Side-chain edits in a minibinder against RuvA

A leucine near the end of a target helix lay at the centre of the modelled site, where the binder's first and second helices converged. The target was the Holliday junction branch migration complex subunit RuvA from Alphaproteobacteria, possibly a single domain of it.

Target sequence: MSCPSSTTGPQPIGSGGSAVIAWLTGVVKLKKSQALVLDVRGVGYLVHVGQQVLAKYNMDASIDLYVETIVREDALTLYGFENLQTQDLFNLLHSVQGVGPRLALGILDQLSPGDLARAVQLADVHMFKPVSGVGPKLASRLVGELKDKLPPIFEGDLTQTKATEQVVRTEFQSDVVSALINLGFPEARSRQVVVKISQDHAGEGFEDLLRLALKELSHG

Starting minibinder, 64 residues: MAEEYRIRDMKKTFRVAAEMMYEDPGIMSREQRIRMRMMAYQILEKERNEEVRRLAQEVYDLAQ

A model of the two together, with the target as the first chain:
């Protein structure tokens, strides 16, 4: 269910990805095939988790989980993660059409964050082969859609933008594109946006162009 | 020499991002915040320059 669009205006509490339950600290009281029941000071929460978490924690163990709440018309389901990075990846995977929350967990059980990033960067759909529920069509969609959503693999050298033409404002365009790449934006989208804002804001300095580009990318 | 440019550019980049998010906490969408956290995390794993690390951490914290 999409939020009302009111042109990115602030929404009342309970929208914009806000969660009723952001994290849980508790004791494992039941283990199920795809979930844990956590006792949090006398309240039992059913939290769906990946197989790695299920294998790691035994009955009566203490656990801290970041929680993502998935709201549907007739259900509220909690998904738990040991760290924010895994939660972030879950949300990106879940954003792909055809990927429900259970399948997103399945992908993260089979592919490390690095494997997933590499599969997307190299367009290697065969890396999804071990994942039950991901056929060739969905694997292609995952690669295609995540290409624009995952940041590029960081290699420690951020001078990946080649020289541009020697037009006066071209120097700032290349520098701004490199900065956007360093913030996790895809190169192609970054170049497109920078060209657009440079046409509309001739004469602006590097930092002002970067601010304008970030505004454009934040809603597009 | 290339290292000096890289460090300067990274400092400016994360400083601008942090300033914008501090001034307007709602400027970045949830999806964009996720991407920024993921990139900042990779930089924190590999980058050795302390000021770049501090700015990347600040962006990471602001993008929660």
């Amino acid at each position: 269910m999409s939020c009302p669009s009111s042109t990115t205006g602030p929404q009342p509490i309970g929208s914009g990805g806000s969660a009723v339950i952001a994290w849980l600290t508790g004791v494992v009281k039941l283990k199920k095939s795809q979930a844990l029941v956590l006792d949090v000071r006398g309240v039992g929460y059913l939290v769906h988790v990946g197989q790695q978490v299920l294998a790691k924690y035994n009955m009566d163990a203490s656990i801290d989980l970041y929680v993502e709440t998935i709201v549907r018309e007739d259900a509220l389901t909690l998904y738990g993660f040991e760290n924010l990075q895994t939660q972030d990846l879950f949300n990106l995977l879940h954003s792909v059409q055809g990927v429900g929350p259970r399948l997103a967990l399945g992908i993260l059980d089979q592919l490390s964050p690095g494997d997933l990033a590499r599969a997307v960067q190299l367009a290697d759909v065969h890396m999804f082969k071990p994942v039950s529920g991901v056929g060739p069509k969905l694997a292609s969609r995952l690669v295609g859609e995540l290409k624009d959503k995952l940041p590029p693999i960081f290699e420690g050298d951020l001078t990946q933008t080649k020289a541009t033409e020697q037009v006066v404002r071209t120097e700032f365009q290349s520098d701004v594109v490199s900065a956007l790449i360093n913030l996790g934006f895809p190169e192609a989208r970054s170049r497109q946006v920078v060209v657009k804002i440079s046409q509309d804001h001739a004469g602006e300095g590097f930092e002002d162009l970067l601010r304008l580009a970030l505004k454009e990318l934040s809603h597009g | 020499m290339a290292e000096e440019y890289r460090i300067r550019d990274m400092k400016k980049t994360f400083r601008v991002a942090a300033e914008m998010m501090y001034e307007d906490p709602g400027i970045m969408s949830r999806e964009q915040r996720i991407r920024m956290r993921m990139m900042a995390y990779q930089i924190l794993e590999k980058e050795r320059n302390e000021e770049v690390r501090r700015l990347a951490q600040e962006v990471y914290d602001l993008a929660q």

That leucine was Leu183. Binder helix 1 ran past it along target residues Phe206 to Lys215, while helix 2 faced the target's Asp88 region and its loop around Phe154. Every structure here was computed, and every outcome was judged from those models rather than measured. Each design made one edit to the binder and was compared with the current lead, the best design up to that point.

Design 1. The edit p.Tyr41Arg replaced a helix 2 tyrosine that rested against target Gln85. It was predicted to weaken binding. The variant could not be placed reliably, so its contacts were unknown, but a flexible, charged chain may have been a poor substitute for the flat ring.

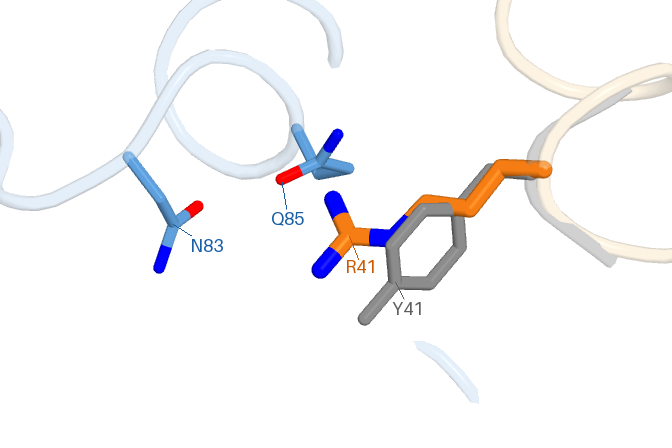
Edit p.Tyr41Arg laid onto the earlier pose near target Asn83 and Gln85, with the old side chain gray, the new one orange and target residues blue. Only one of the repeated predictions is pictured each time, with dashes for its possible hydrogen bonds; the text goes by what most predictions agree on, which may be fewer bonds.

Design 2. Arg37 on helix 2 formed a salt bridge with target Asp88, and p.Arg37Met removed its charge. This design was predicted to bind more weakly. No dependable pose emerged; since methionine cannot form an ion pair, losing the bridge was a plausible cause.

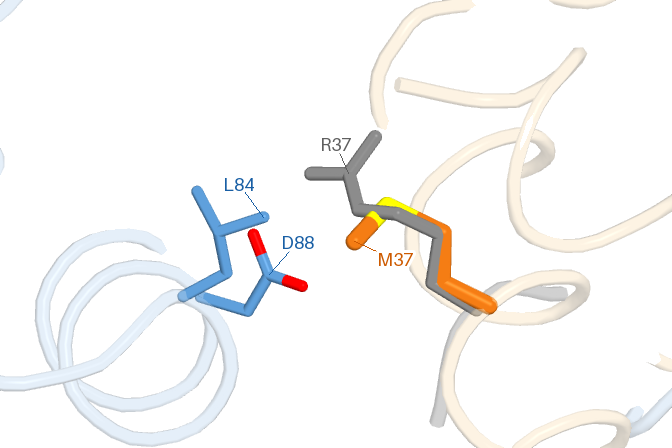
Edit p.Arg37Met laid onto the earlier pose, with target Leu84 and Asp88.

Design 3. In helix 1, p.Arg6Pro changed a residue that only grazed target Gly156 and Asp157. Predicted binding stayed about the same, and the start remained the current lead. The binder shifted, bringing its proline just within reach of target Ser178 and Asn182. New contacts from binder Tyr5 perhaps offset the separation of binder Ala17 from target Leu183.

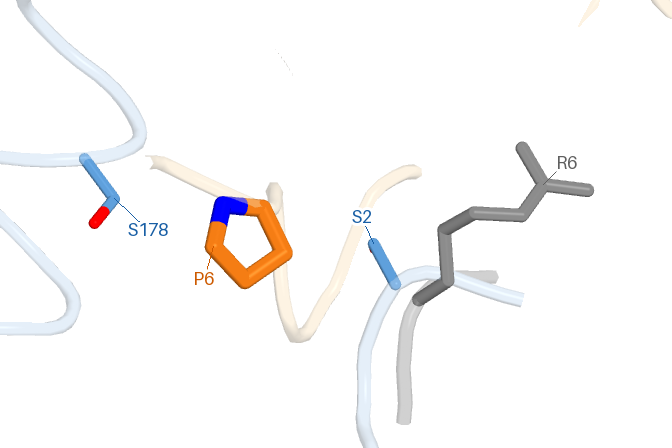
Edit p.Arg6Pro with target Ser2 and Ser178, the old binder laid onto the new pose.

Design 4. The edit p.Met28Phe fell in the loop between helices 1 and 2, where methionine touched target Leu214. The modelled interface improved greatly, and this design became the current lead. The ring met target Phe185, Leu214 and Ser218, probably filling this largely hydrophobic patch better than a flexible chain. The pose also moved, giving helix 1 new contacts while binder Ile27 lost its backbone hydrogen bond to target Ser218.

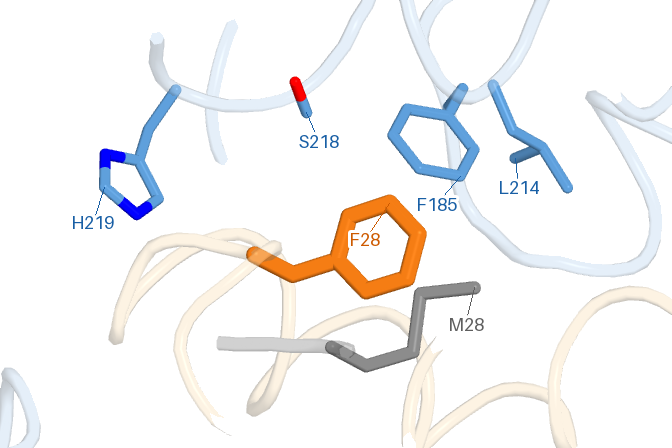
Edit p.Met28Phe among target Phe185, Leu214, Ser218 and His219.

Design 5. With p.Glu31Gln, a helix 2 glutamate that paired with target Lys149 became neutral. Predicted binding hardly changed. Glutamine still lay against the lysine without the salt bridge, suggesting that this ion pair mattered little or that new contacts nearby compensated.

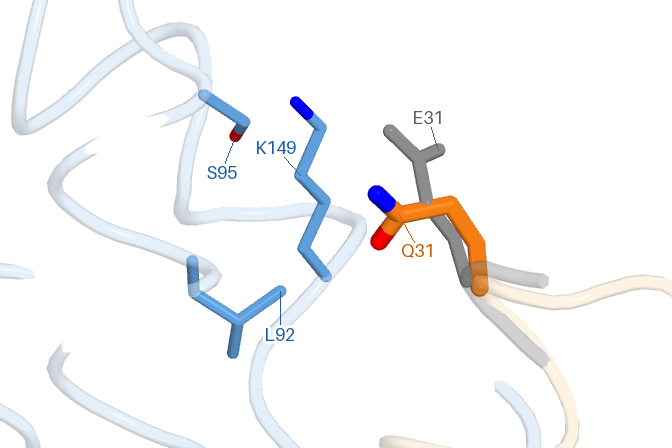
Edit p.Glu31Gln with target Leu92, Ser95 and Lys149.

Design 6. Before p.Asp9Met, the helix 1 aspartate touched target Phe206 and sat near the equally negative target Asp175. The edit was predicted to strengthen binding and joined p.Met28Phe in the current lead. Methionine lay against both target residues, and binder Tyr5 gained a hydrogen bond to that aspartate. Relief of charge repulsion likely helped, as may a greasier neighbour for the ring.

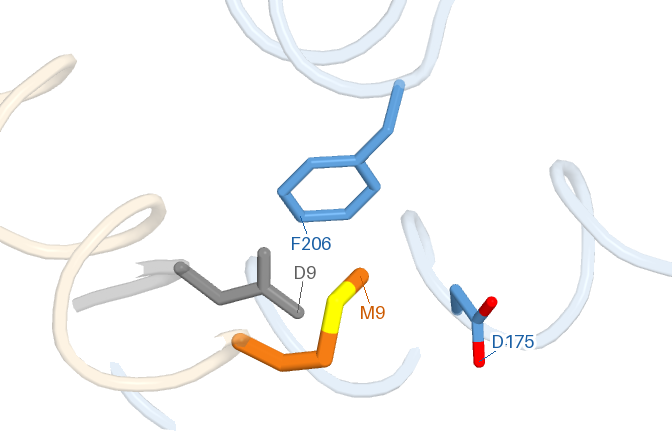
Edit p.Asp9Met beside target Asp175 and Phe206.

Design 7. The edit p.Gln42Tyr replaced a helix 2 glutamine hydrogen-bonded to the backbone of target Pro152 and Phe154. The modelled interface held level, so the edit was not kept. Tyrosine bonded instead to the backbone of target Gly156 and Asp157 and touched Leu158, apparently trading one hold on the loop for another.

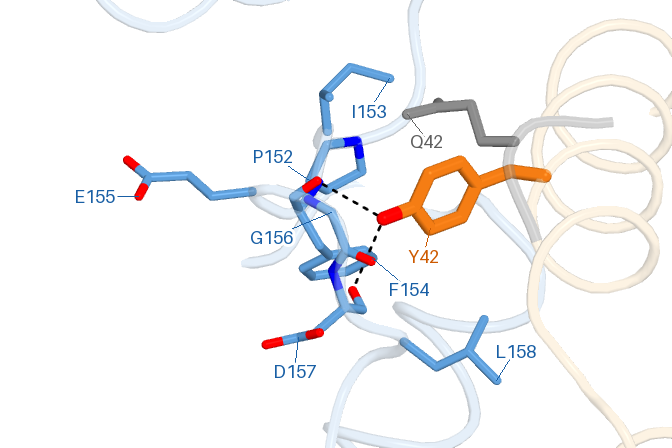
Edit p.Gln42Tyr along target residues Pro152 to Leu158.

Design 8. At the binder's C terminus, p.Gln64His altered a residue in faint contact with target Leu84. Binding was predicted to be much the same. Histidine settled against target Ser15, but a contact between a chain end and a loop may have been too mobile to matter.

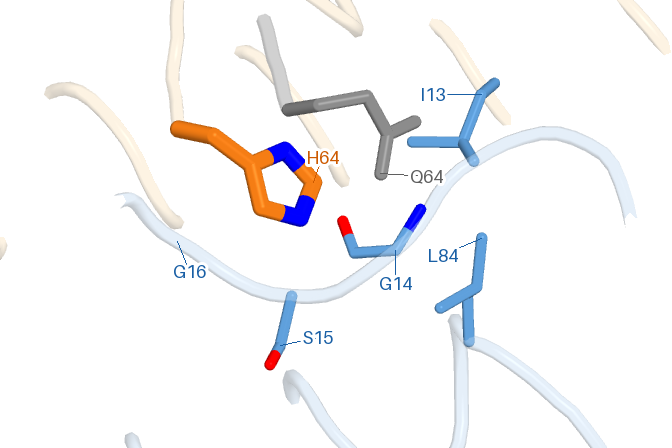
Edit p.Gln64His near target Ile13 to Gly16 and Leu84.

Design 9. Ile43 on helix 2 leaned on target Phe154, and p.Ile43Tyr made it aromatic. This left predicted binding essentially unchanged. Tyrosine kept that contact and added a hydrogen bond to target Asn182, but binder Met39 and Gln42 lost some contacts, which may have cancelled the gain.

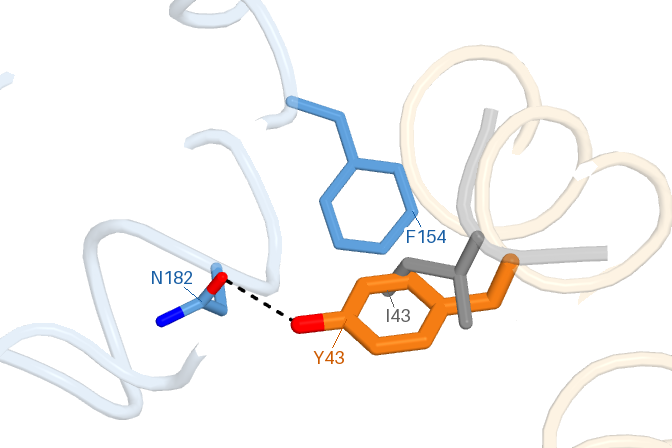
Edit p.Ile43Tyr with target Phe154 and Asn182.

Design 10. The edit p.Glu23Leu removed a helix 1 glutamate that formed a salt bridge with target Arg211. The modelled interface neither improved nor deteriorated appreciably. Leucine found no lasting partner. Binder Glu19 also paired with that arginine, perhaps making Glu23 dispensable.

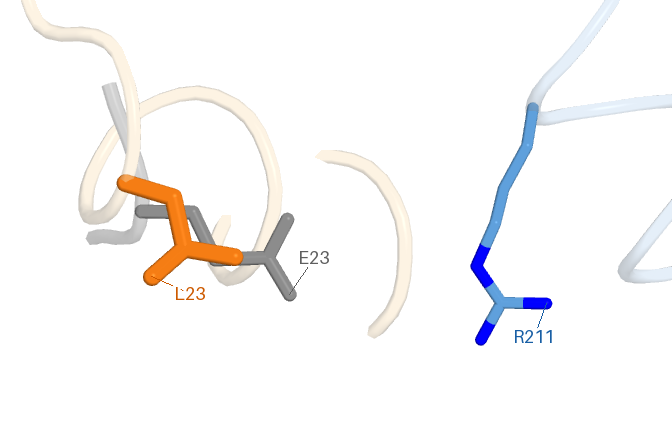
Edit p.Glu23Leu and target Arg211.

Design 11. In helix 2, p.Met36Tyr replaced a methionine that lightly brushed target Leu183. It was predicted to diminish binding sharply. The model gave no trustworthy placement, so contacts could not explain the result. Possibly a rigid ring with a polar tip did not fit so near the centre of the site.

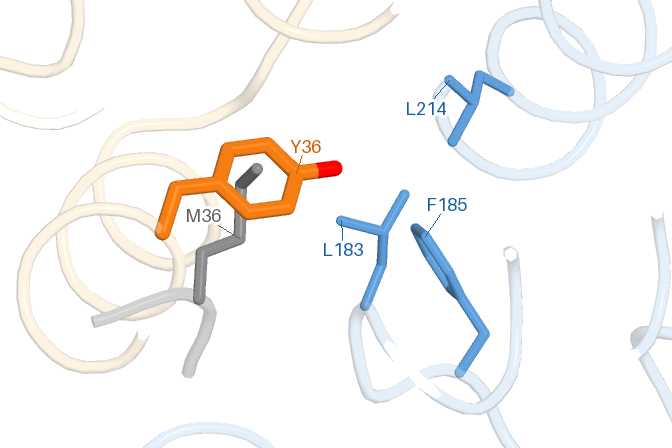
Edit p.Met36Tyr with target Leu183, Phe185 and Leu214.

Design 12. Near the N terminus, p.Ala2Leu enlarged a residue that had no consistent partner on the target. Predicted binding remained comparable. Leucine likewise stayed unengaged, and a new contact between binder Arg6 and target Asp157 seemed to add little.

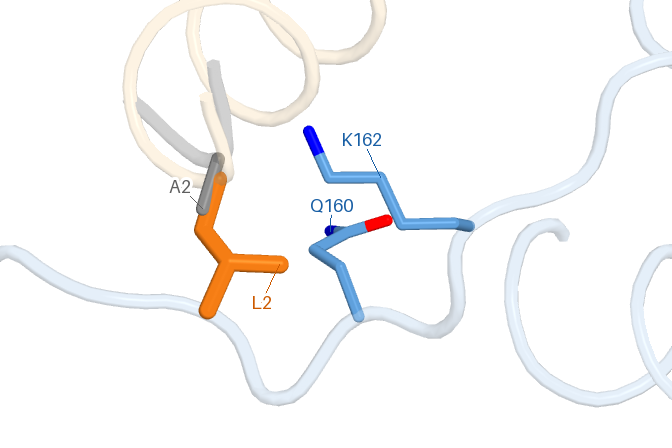
Edit p.Ala2Leu with target Gln160 and Lys162.

Design 13. The edit p.Glu3Arg reversed the charge of a helix 1 residue that skimmed target Gln160. The design was predicted to bind more weakly. In a shifted pose, arginine met target Trp23 and Thr25 and formed a salt bridge with target Asp64. These gains probably cost more than they gave, since contacts at the main site were lost, including the bridge from binder Arg37 to target Asp88.

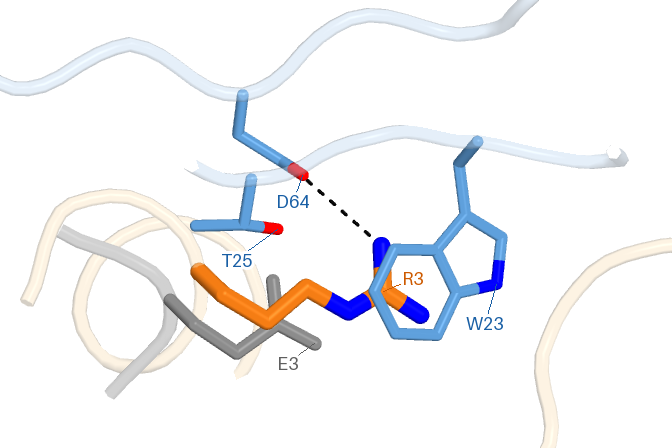
Edit p.Glu3Arg with target Trp23, Thr25 and Asp64, the old binder laid onto the new pose.

Design 14. Thr13 on helix 1 nestled among target Ala179, Leu183 and Leu210 before p.Thr13Leu. The modelled interface deteriorated severely, and no pose could be assigned with confidence. Although hydrophobic neighbours usually suit leucine, this space was probably too tight for the larger side chain.

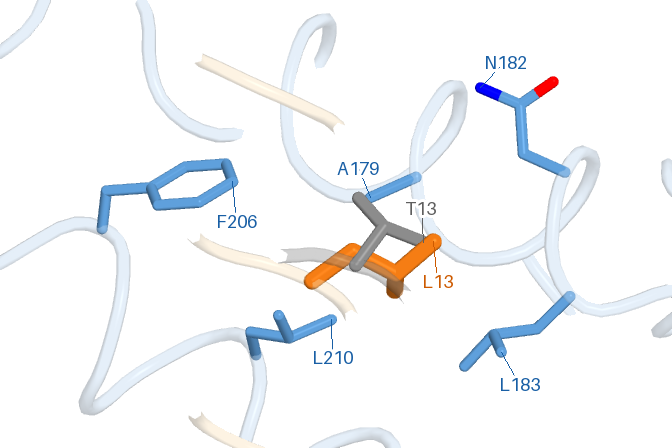
Edit p.Thr13Leu among target Ala179, Asn182, Leu183, Phe206 and Leu210.

Design 15. One position along, p.Phe14Trp enlarged a ring lying against target Leu183. Little changed in predicted binding. Tryptophan kept the same contact, suggesting that there was room for extra bulk but no reward for it.

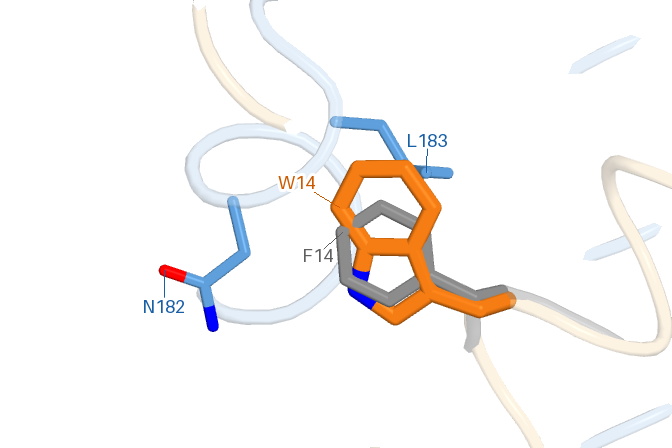
Edit p.Phe14Trp beside target Asn182 and Leu183.

Design 16. The edit p.Lys46Ile replaced a helix 2 lysine that touched target Phe154 and hydrogen-bonded to its backbone. The design was predicted to bind about as tightly as the current lead. Isoleucine scarcely reached target Phe154 and Gly156, and binder Gln42 and Ile43 also lost interactions with that phenylalanine. This edge of the interface therefore seemed forgiving.

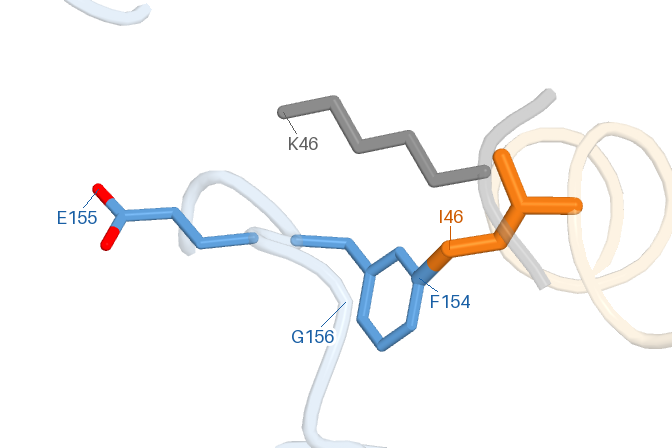
Edit p.Lys46Ile near target Phe154, Glu155 and Gly156.

Design 17. Lys12 on helix 1 lay across target Phe206 and Glu207, and p.Lys12Tyr put a ring in its place. The edit was predicted to weaken binding. Tyrosine kept both partners, but binder Thr13 lost touch with target Leu210. The ring may have disturbed nearby packing, or the positive charge may have suited the target glutamate.

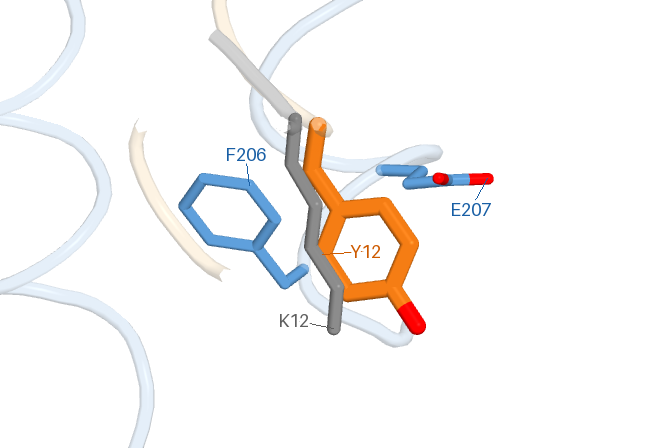
Edit p.Lys12Tyr with target Phe206 and Glu207.

Design 18. On helix 3, p.Tyr60Leu replaced a tyrosine resting on target Leu84. It was predicted to diminish binding. Leucine made no persistent contact with the target, probably because it was too short, and the contacts gained by helix 2 apparently did not compensate.

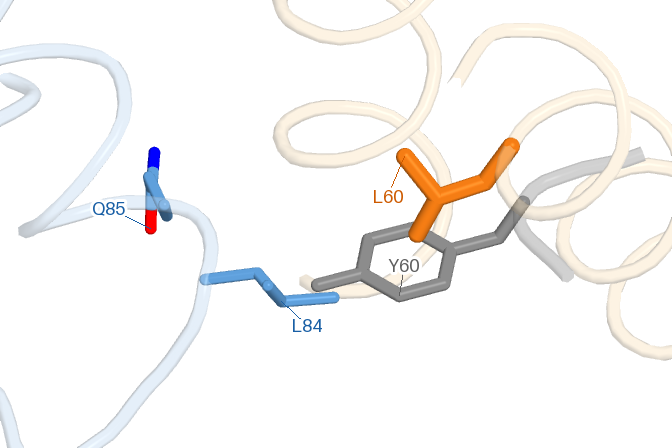
Edit p.Tyr60Leu with target Leu84 and Gln85.

The best of the series was design 6, carrying p.Asp9Met/p.Met28Phe. It was predicted to bind far more tightly than the start, and its interface was modelled with confidence.

Final sequence: MAEEYRIRMMKKTFRVAAEMMYEDPGIFSREQRIRMRMMAYQILEKERNEEVRRLAQEVYDLAQ

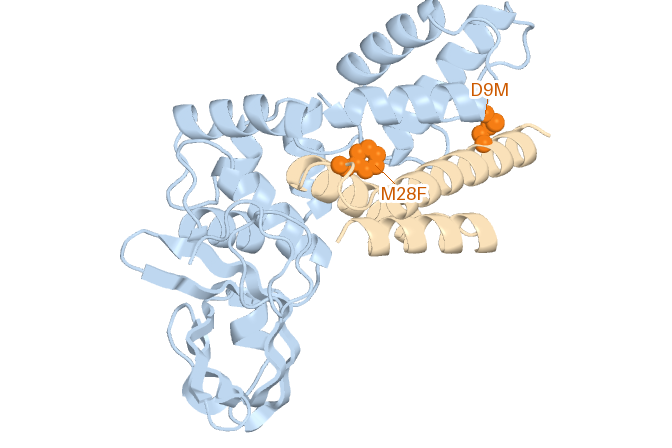
The whole final complex, with the target pale blue, the binder pale orange and the side chains of p.Asp9Met/p.Met28Phe as orange spheres.

The predictions favored a closely fitted, mostly hydrophobic core around target Leu183, Leu210 and Leu214, supplied by binder Thr13, Phe14, Val16, Ala17, Met20 and Met39. They preferred an aromatic ring at binder position 28, against target Phe185 and Leu214, and an uncharged, nonpolar chain at position 9, beside target Asp175 and Phe206. Around this core they favored keeping binder Lys12 by target Glu207, binder Arg37 paired with target Asp88, and binder Tyr41 and Tyr60 against target Gln85 and Leu84, respectively.

The models tolerated the single edits tried at binder positions 2, 6, 14, 23, 31, 42, 43, 46 and 64, though none was carried forward. They disfavored an acid facing target Asp175, an arginine at binder position 3 and, most strongly, the bulkier side chains tried at binder positions 13 and 36, next to target Leu183.